# A helical minibinder against the DNA ligase D phosphoesterase domain

The target is a DNA ligase D 3'-phosphoesterase domain-containing protein: MPIFVIHEHRAKKLHWDLRLESGGVLKSWAVPKQPPRSKNLKRLAISVEDHPKSYANFQGEIKEGYGKGRVRIWDKGNYSFESKSPKKLVFILQGKILKGKYCLIKADFKDSDDKKKNDQWLFFRIK

The starting binder has 65 residues: MSEEEKEEARYRYLKKKLEKALAEAQKNPGSIKLKKYAKKIAFQAAMVGDEEAVELYEKVVKELN

Folding the sequences together gives this model.
Amino acid sequence: MPIFVIHEHRAKKLHWDLRLESGGVLKSWAVPKQPPRSKNLKRLAISVEDHPKSYANFQGEIKEGYGKGRVRIWDKGNYSFESKSPKKLVFILQGKILKGKYCLIKADFKDSDDKKKNDQWLFFRIK
Amino acid sequence: MSEEEKEEARYRYLKKKLEKALAEAQKNPGSIKLKKYAKKIAFQAAMVGDEEAVELYEKVVKELN
Repeated sequence: MPIFVIHEHRAKKLHWDLRLESGGVLKSWAVPKQPPRSKNLKRLAISVEDHPKSYANFQGEIKEGYGKGRVRIWDKGNYSFESKSPKKLVFILQGKILKGKYCLIKADFKDSDDKKKNDQWLFFRIK
Repeated sequence: MSEEEKEEARYRYLKKKLEKALAEAQKNPGSIKLKKYAKKIAFQAAMVGDEEAVELYEKVVKELN
């Protein structure tokens, strides 16, 4: 089964990084607030660049650059997709902290002529 | 005021704001800007509402696309 990891990143701004193993990489979202443990609690999640699969086990200090700060594993486990589309992901997390059915829904208010990339998603627990 | 009461009040505010935004977009059906604004309000409402609010967001996006 594929893995997920959530890194807690104490950088300039404290945030959490949700990473889902898919297609040989870690699909990643930055979550500015602690990931949702309660049913129906919803978080903004910002899609970011894919990470190498080996990064899932990383903990430590990033000493230089934009991501300078301390990284630790906040949660880790297996996951599975229940459904998957370009703008909506429904998946089951089997973590130590996050357990249950979760959803990521991409914000869709950018039109084709908009120059700015829309990378905002809604992240929440269903069950 | 409890956390749930604060979220419910914010949701009611955002729903009223959404109703106005949808009405403006309906008056100007060629306005991409008004449609974008309405979708943004619906997304904000989905963030604080329950499952119904998420369904409303998806409906608004489908109708305005």

The site combines a patch of target strands, carrying Lys88, Ile105, Trp121, Leu122 and Phe124, with loops around Lys42 and Phe109. The binder initially meets it with helices 2 and 3, resting its Phe43 against target Ala107, Phe109, Trp121 and Leu122. All structures and binding effects here are model predictions, not experimental findings.

## Helix 2 and the target's loops

Where E7N, Q26K and M47Y are made, predicted affinity climbs. Binder positions 7 and 26 make no lasting target contact. In helix 2, Met47 touches only target Leu122, whereas Tyr47 also reaches Lys42 and Arg43, whose long side chains suit an aromatic neighbour. Binder Ala46 and Tyr57 gain hydrogen bonds too. Tyrosine is the likeliest contributor, though it is not tested alone. This mutant becomes the incumbent, the design to beat.

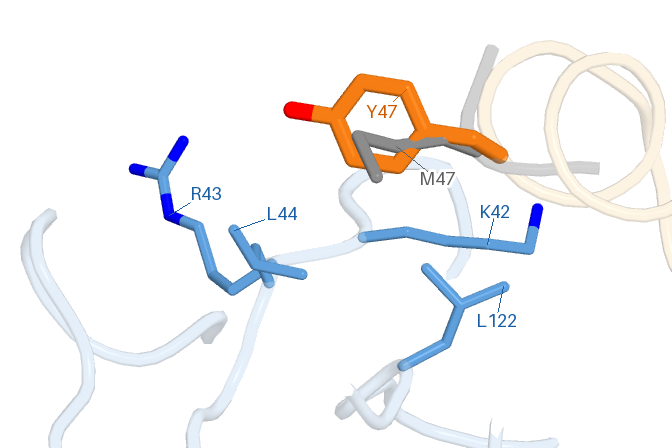
M47Y, with the old side chain gray, the new one orange, and target Lys42, Arg43, Leu44 and Leu122 blue. In every panel, a dashed line is a polar contact in that particular model; the description keeps to bonds found in a majority of the models.

Checked in silico, K6R with K36R looks like a wash. Binder position 6 stays off the interface. Lys36 in the incumbent hydrogen-bonds to the backbone of target Lys110 and lies against Asp111, while Arg36 only grazes that loop. A new contact between binder Phe43 and target Gln120 may compensate. Neither replacement is kept.

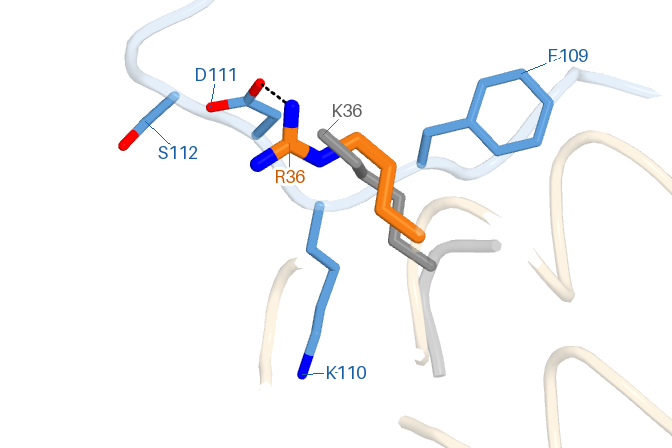
K36R beside target Phe109, Lys110, Asp111 and Ser112.

Introduced into the incumbent, Y47A, Y57V and V61L produce a large predicted loss in binding. The mutant cannot be placed reliably, so only the old contacts guide us. Alanine removes the ring at binder position 47, valine cannot reproduce Tyr57's hydrogen bonds to the target backbone at Lys106 and Asp108, and leucine adds bulk against Asp108. Any of these could matter.

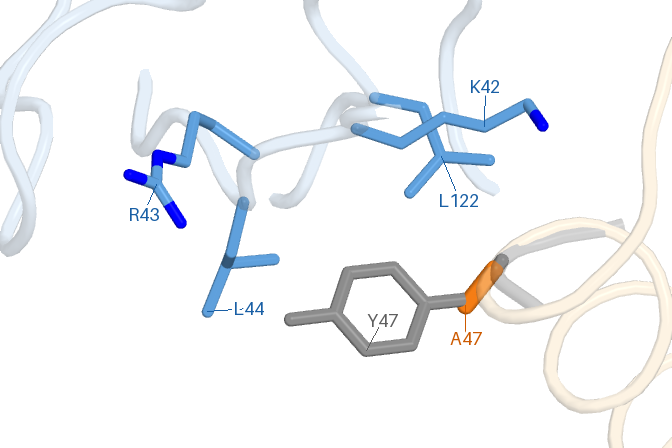
Y47A laid onto the incumbent's pose, with target Lys42, Arg43, Leu44 and Leu122.

For the binder carrying K36R and Y37R, modelled association is on par with the incumbent, which stays. Arg36 exchanges lysine's contacts for a salt bridge to target Asp113, and binder Asn65 meets target Lys110, apparently an even trade. Binder position 37 holds no steady contact with either side chain.

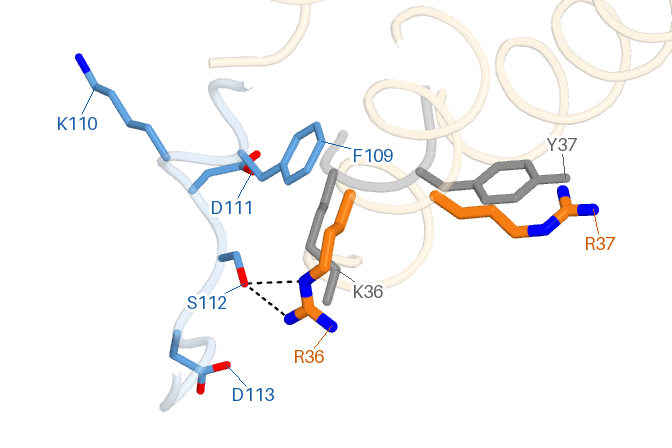
K36R and Y37R beside the target loop from Phe109 to Asp113.

The K39R mutant is predicted to bind less tightly than the incumbent. Binder Lys39 lies against target Phe109; arginine instead hydrogen-bonds to the backbone of target Asp108, and binder Asn65 loses its own bond to that residue. The charge is unchanged, which suggests that the fit of lysine's hydrocarbon stem against the ring is what counts.

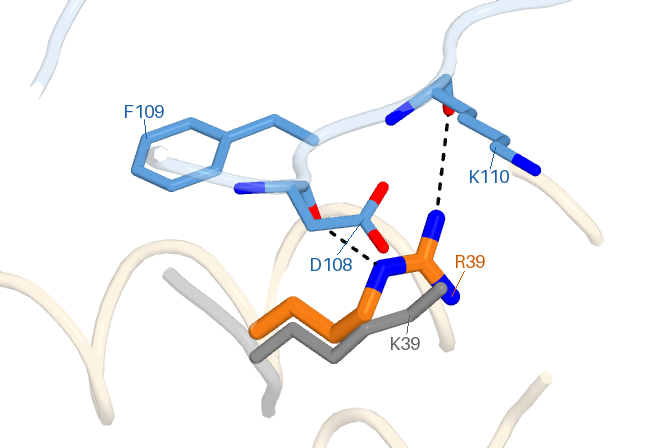
K39R with target Asp108, Phe109 and Lys110.

The set K36H, K39Y and V61R falls far below the incumbent in computed binding, with no dependable bound arrangement. Histidine shortens the binder's reach toward target Lys110, tyrosine puts a rigid ring beside Phe109, and arginine replaces a compact contact with Asp108. Charge pairing there might seem attractive, but these simultaneous changes cannot tell us whether it works.

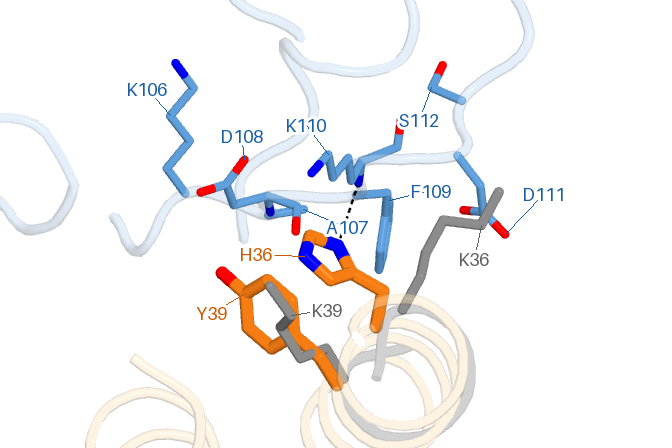
K36H and K39Y along target residues Lys106 to Ser112.

## Helix 3 and the strand surface

Where E58R is made, predicted affinity slips. Binder Glu58 forms a salt bridge with target Lys88. Arginine still touches Lys88 and reaches target Ile105, but brings positive charges together, and binder Tyr57 loses its bond to the backbone of target Lys106. Repulsion and lost bonds probably outweigh a new bridge from binder Lys36 to target Asp114.

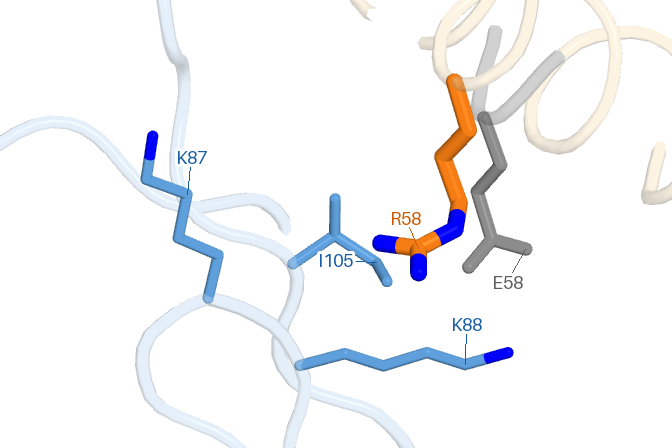
E58R with target Lys87, Lys88 and Ile105.

## The margins of the interface

In silico, K6R, E8A and K36R together look like an upgrade, and become the incumbent. Binder Arg36 merely brushes target Phe109, and positions 6 and 8 have no stable target partner. Since K6R with K36R was neutral, the comparison points to E8A, at least in this combination. The contacts do not explain it; alanine may stabilize helix 1.

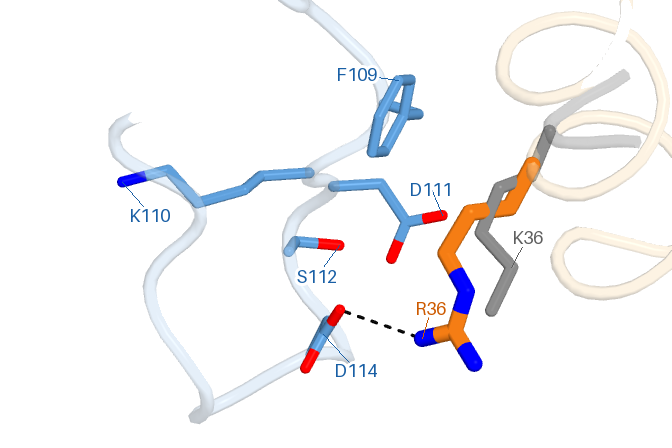
K36R near target Phe109, Lys110, Asp111, Ser112 and Asp114.

Added to the incumbent, V48A and V60I produce a predicted gain in binding, and both are carried forward. Neither position, in helices 2 and 3 respectively, steadily touches the target. Yet binder Glu3 gains a salt bridge to target Lys33, and binder Glu4 settles against target Asn40. Altered packing within the binder may bring helix 1 into play.

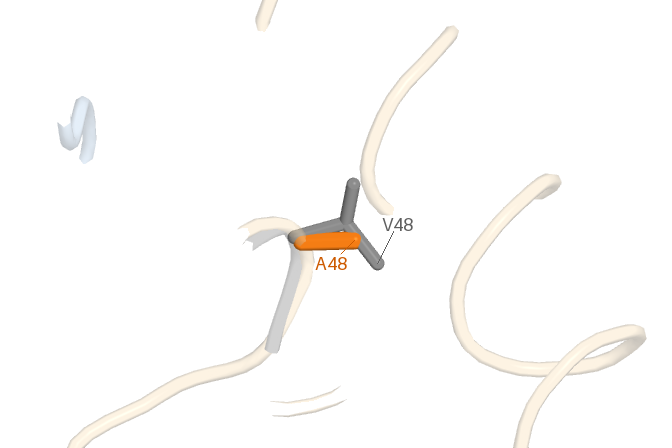
V48A, with no target residue close enough to draw.

## Around target Phe109 and Lys42

For the binder carrying K40Y, V54W and E58D, modelled association is strongly disfavored, and no trustworthy complex emerges. In the incumbent, Lys40 leans on target Phe109, Val54 fits against target Lys42 and Phe124, and Glu58 pairs with target Lys88. The larger rings may crowd the interface, while aspartate may be too short to keep the bridge.

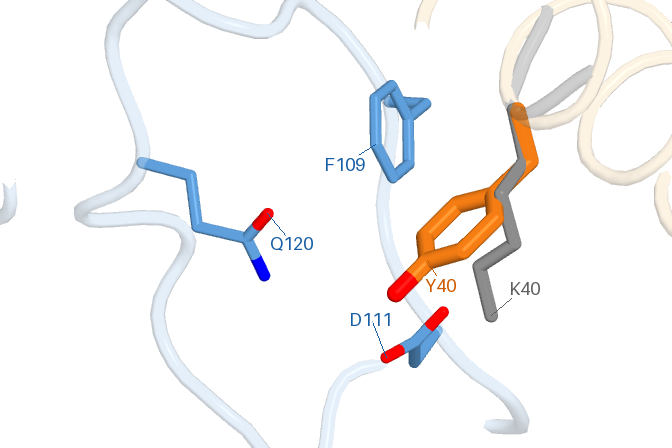
K40Y laid onto the incumbent's pose, with target Phe109, Asp111 and Gln120.

The E3W, K39V and D50Q mutant is expected to bind far less tightly, and its placement is uncertain. Binder Glu3 bridges to target Lys33 and Arg43 and touches Leu41; tryptophan cannot supply that charge. Valine shortens the side chain lying on target Phe109, while binder loop residue Asp50 only skims target Lys42. Their effects cannot be separated.

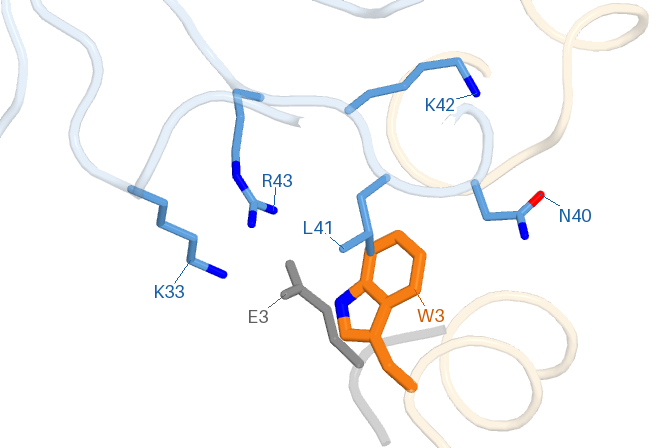
E3W laid onto the incumbent's pose, with target Lys33 and Asn40 through Arg43.

K39F alone greatly underperforms the incumbent in predicted binding. The new ring does contact target Phe109, but binder Lys40 and Phe43 both lose their hold on it. An aromatic pair seems to come at the expense of the wider cradle. As with arginine, the replacement apparently fits this loop less well than lysine.

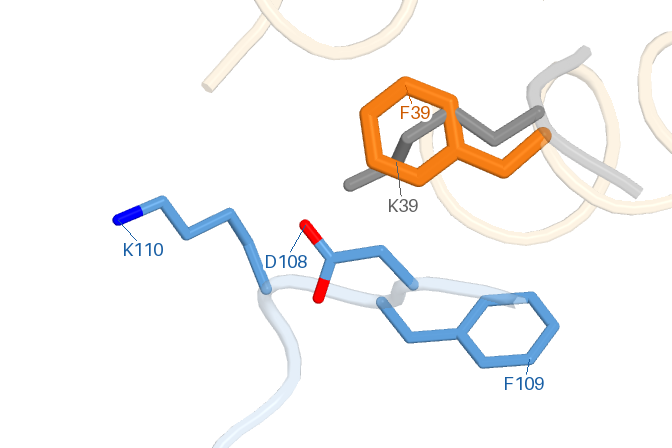
K39F with target Asp108, Phe109 and Lys110.

Where E3D, R36V and D50I are made, computed affinity drops sharply. Binder Asp3 keeps the charge but loses glutamate's bridges, plausibly for lack of reach, and Glu4 leaves target Asn40. Val36 meets target Ser112, and Ile50 makes only glancing contact. New interactions from binder Lys39 and Val54 to target Lys110 and Ile105, respectively, do not rescue the mutant.

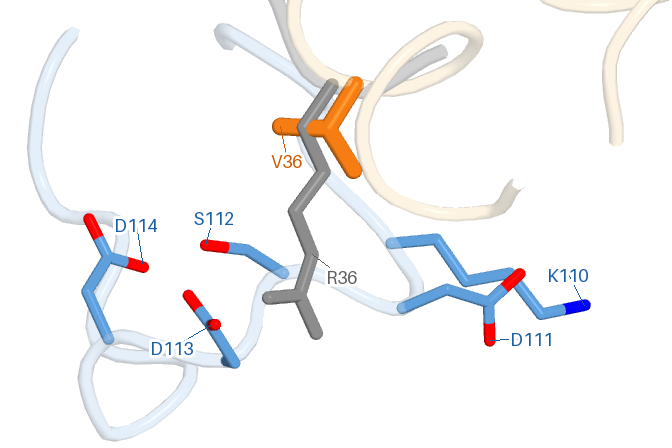
R36V beside target residues Lys110 to Asp114.

Checked in silico, E3A with A46M looks like a major downgrade, without a reliable binding mode. Alanine removes the acid that pairs with target Lys33 and Arg43. Methionine may overfill the space where binder Ala46 lightly meets target Lys42 and Leu122. Either or both could be responsible.

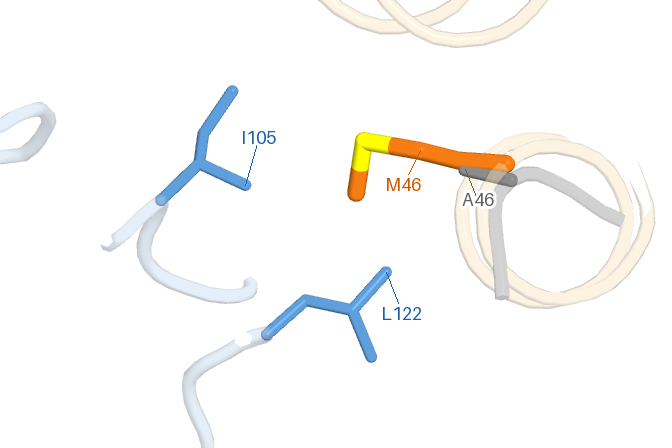
A46M with target Ile105 and Leu122.

## Helices 1 and 3 and the loop at Asp50

Introduced into the incumbent, A9I produces a predicted gain in binding and is kept. Neither side chain at this helix 1 position holds a target contact, so the interface offers no direct explanation. Better packing within the binder is one possibility.

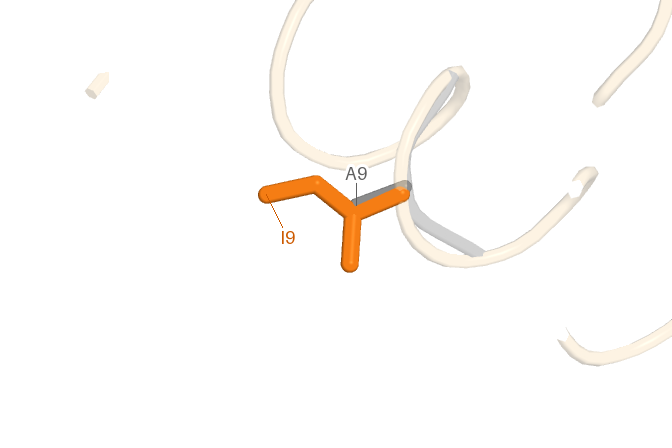
A9I, with no target residue near enough to show.

For the binder carrying D50W and V61K, predicted association is heavily disfavored relative to the incumbent, and the bound geometry is unresolved. Tryptophan replaces a small loop acid near target Lys42, and lysine replaces the valine resting on target Asp108. Like the earlier mutant containing V61R, this hints that compact shape matters more than opposite charge, though neither replacement is isolated.

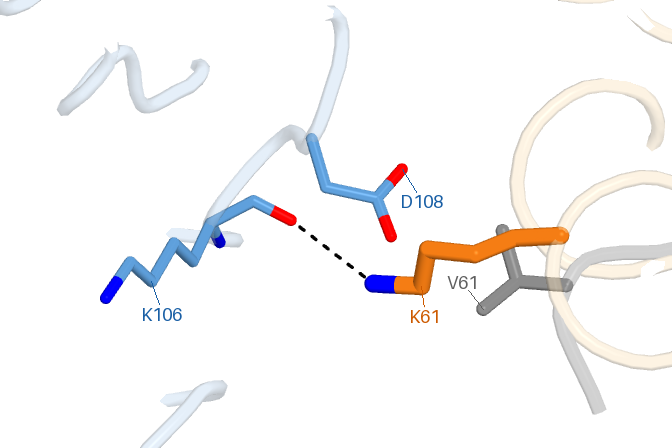
V61K with target Lys106 and Asp108.

## What the target wants

The best design carries K6R, E7N, E8A, A9I, Q26K, K36R, M47Y, V48A and V60I, and is predicted to bind far better than the start: MSEEERNAIRYRYLKKKLEKALAEAKKNPGSIKLKRYAKKIAFQAAYAGDEEAVELYEKIVKELN

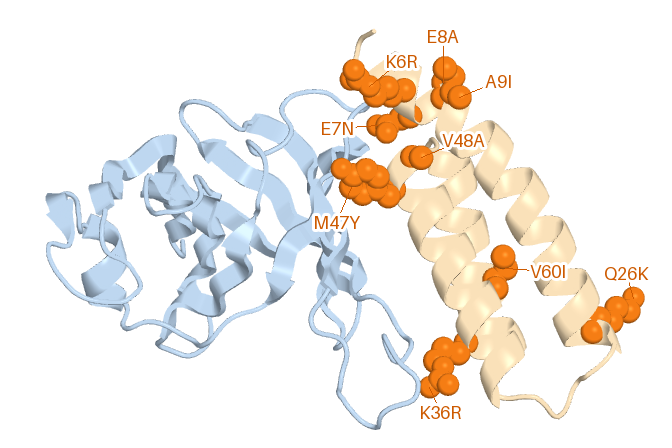
The final complex, with the target pale blue, the binder pale orange and side chains that differ from the start as orange spheres.

The predictions favor a binder that cradles target Phe109 with Lys39, Lys40 and Phe43, and offers Glu58 to target Lys88. Single replacements give the clearest warnings: avoid arginine or phenylalanine at 39, and charge reversal at 58.

With less certainty, the grouped replacements favor tyrosine at binder position 47 against target Lys42, Arg43 and Leu122, a long acid at 3 for target Lys33 and Arg43, and Tyr57 bonding to the target backbone. Mutants that enlarge binder Ala46, Asp50, Val54 or Val61 all fare poorly, though always alongside other changes. Position 36 accepts lysine or arginine. Finally, the predictions reward some changes without steady target contact, such as Ile9 and probably Ala8, so the rest of the binder deserves attention too.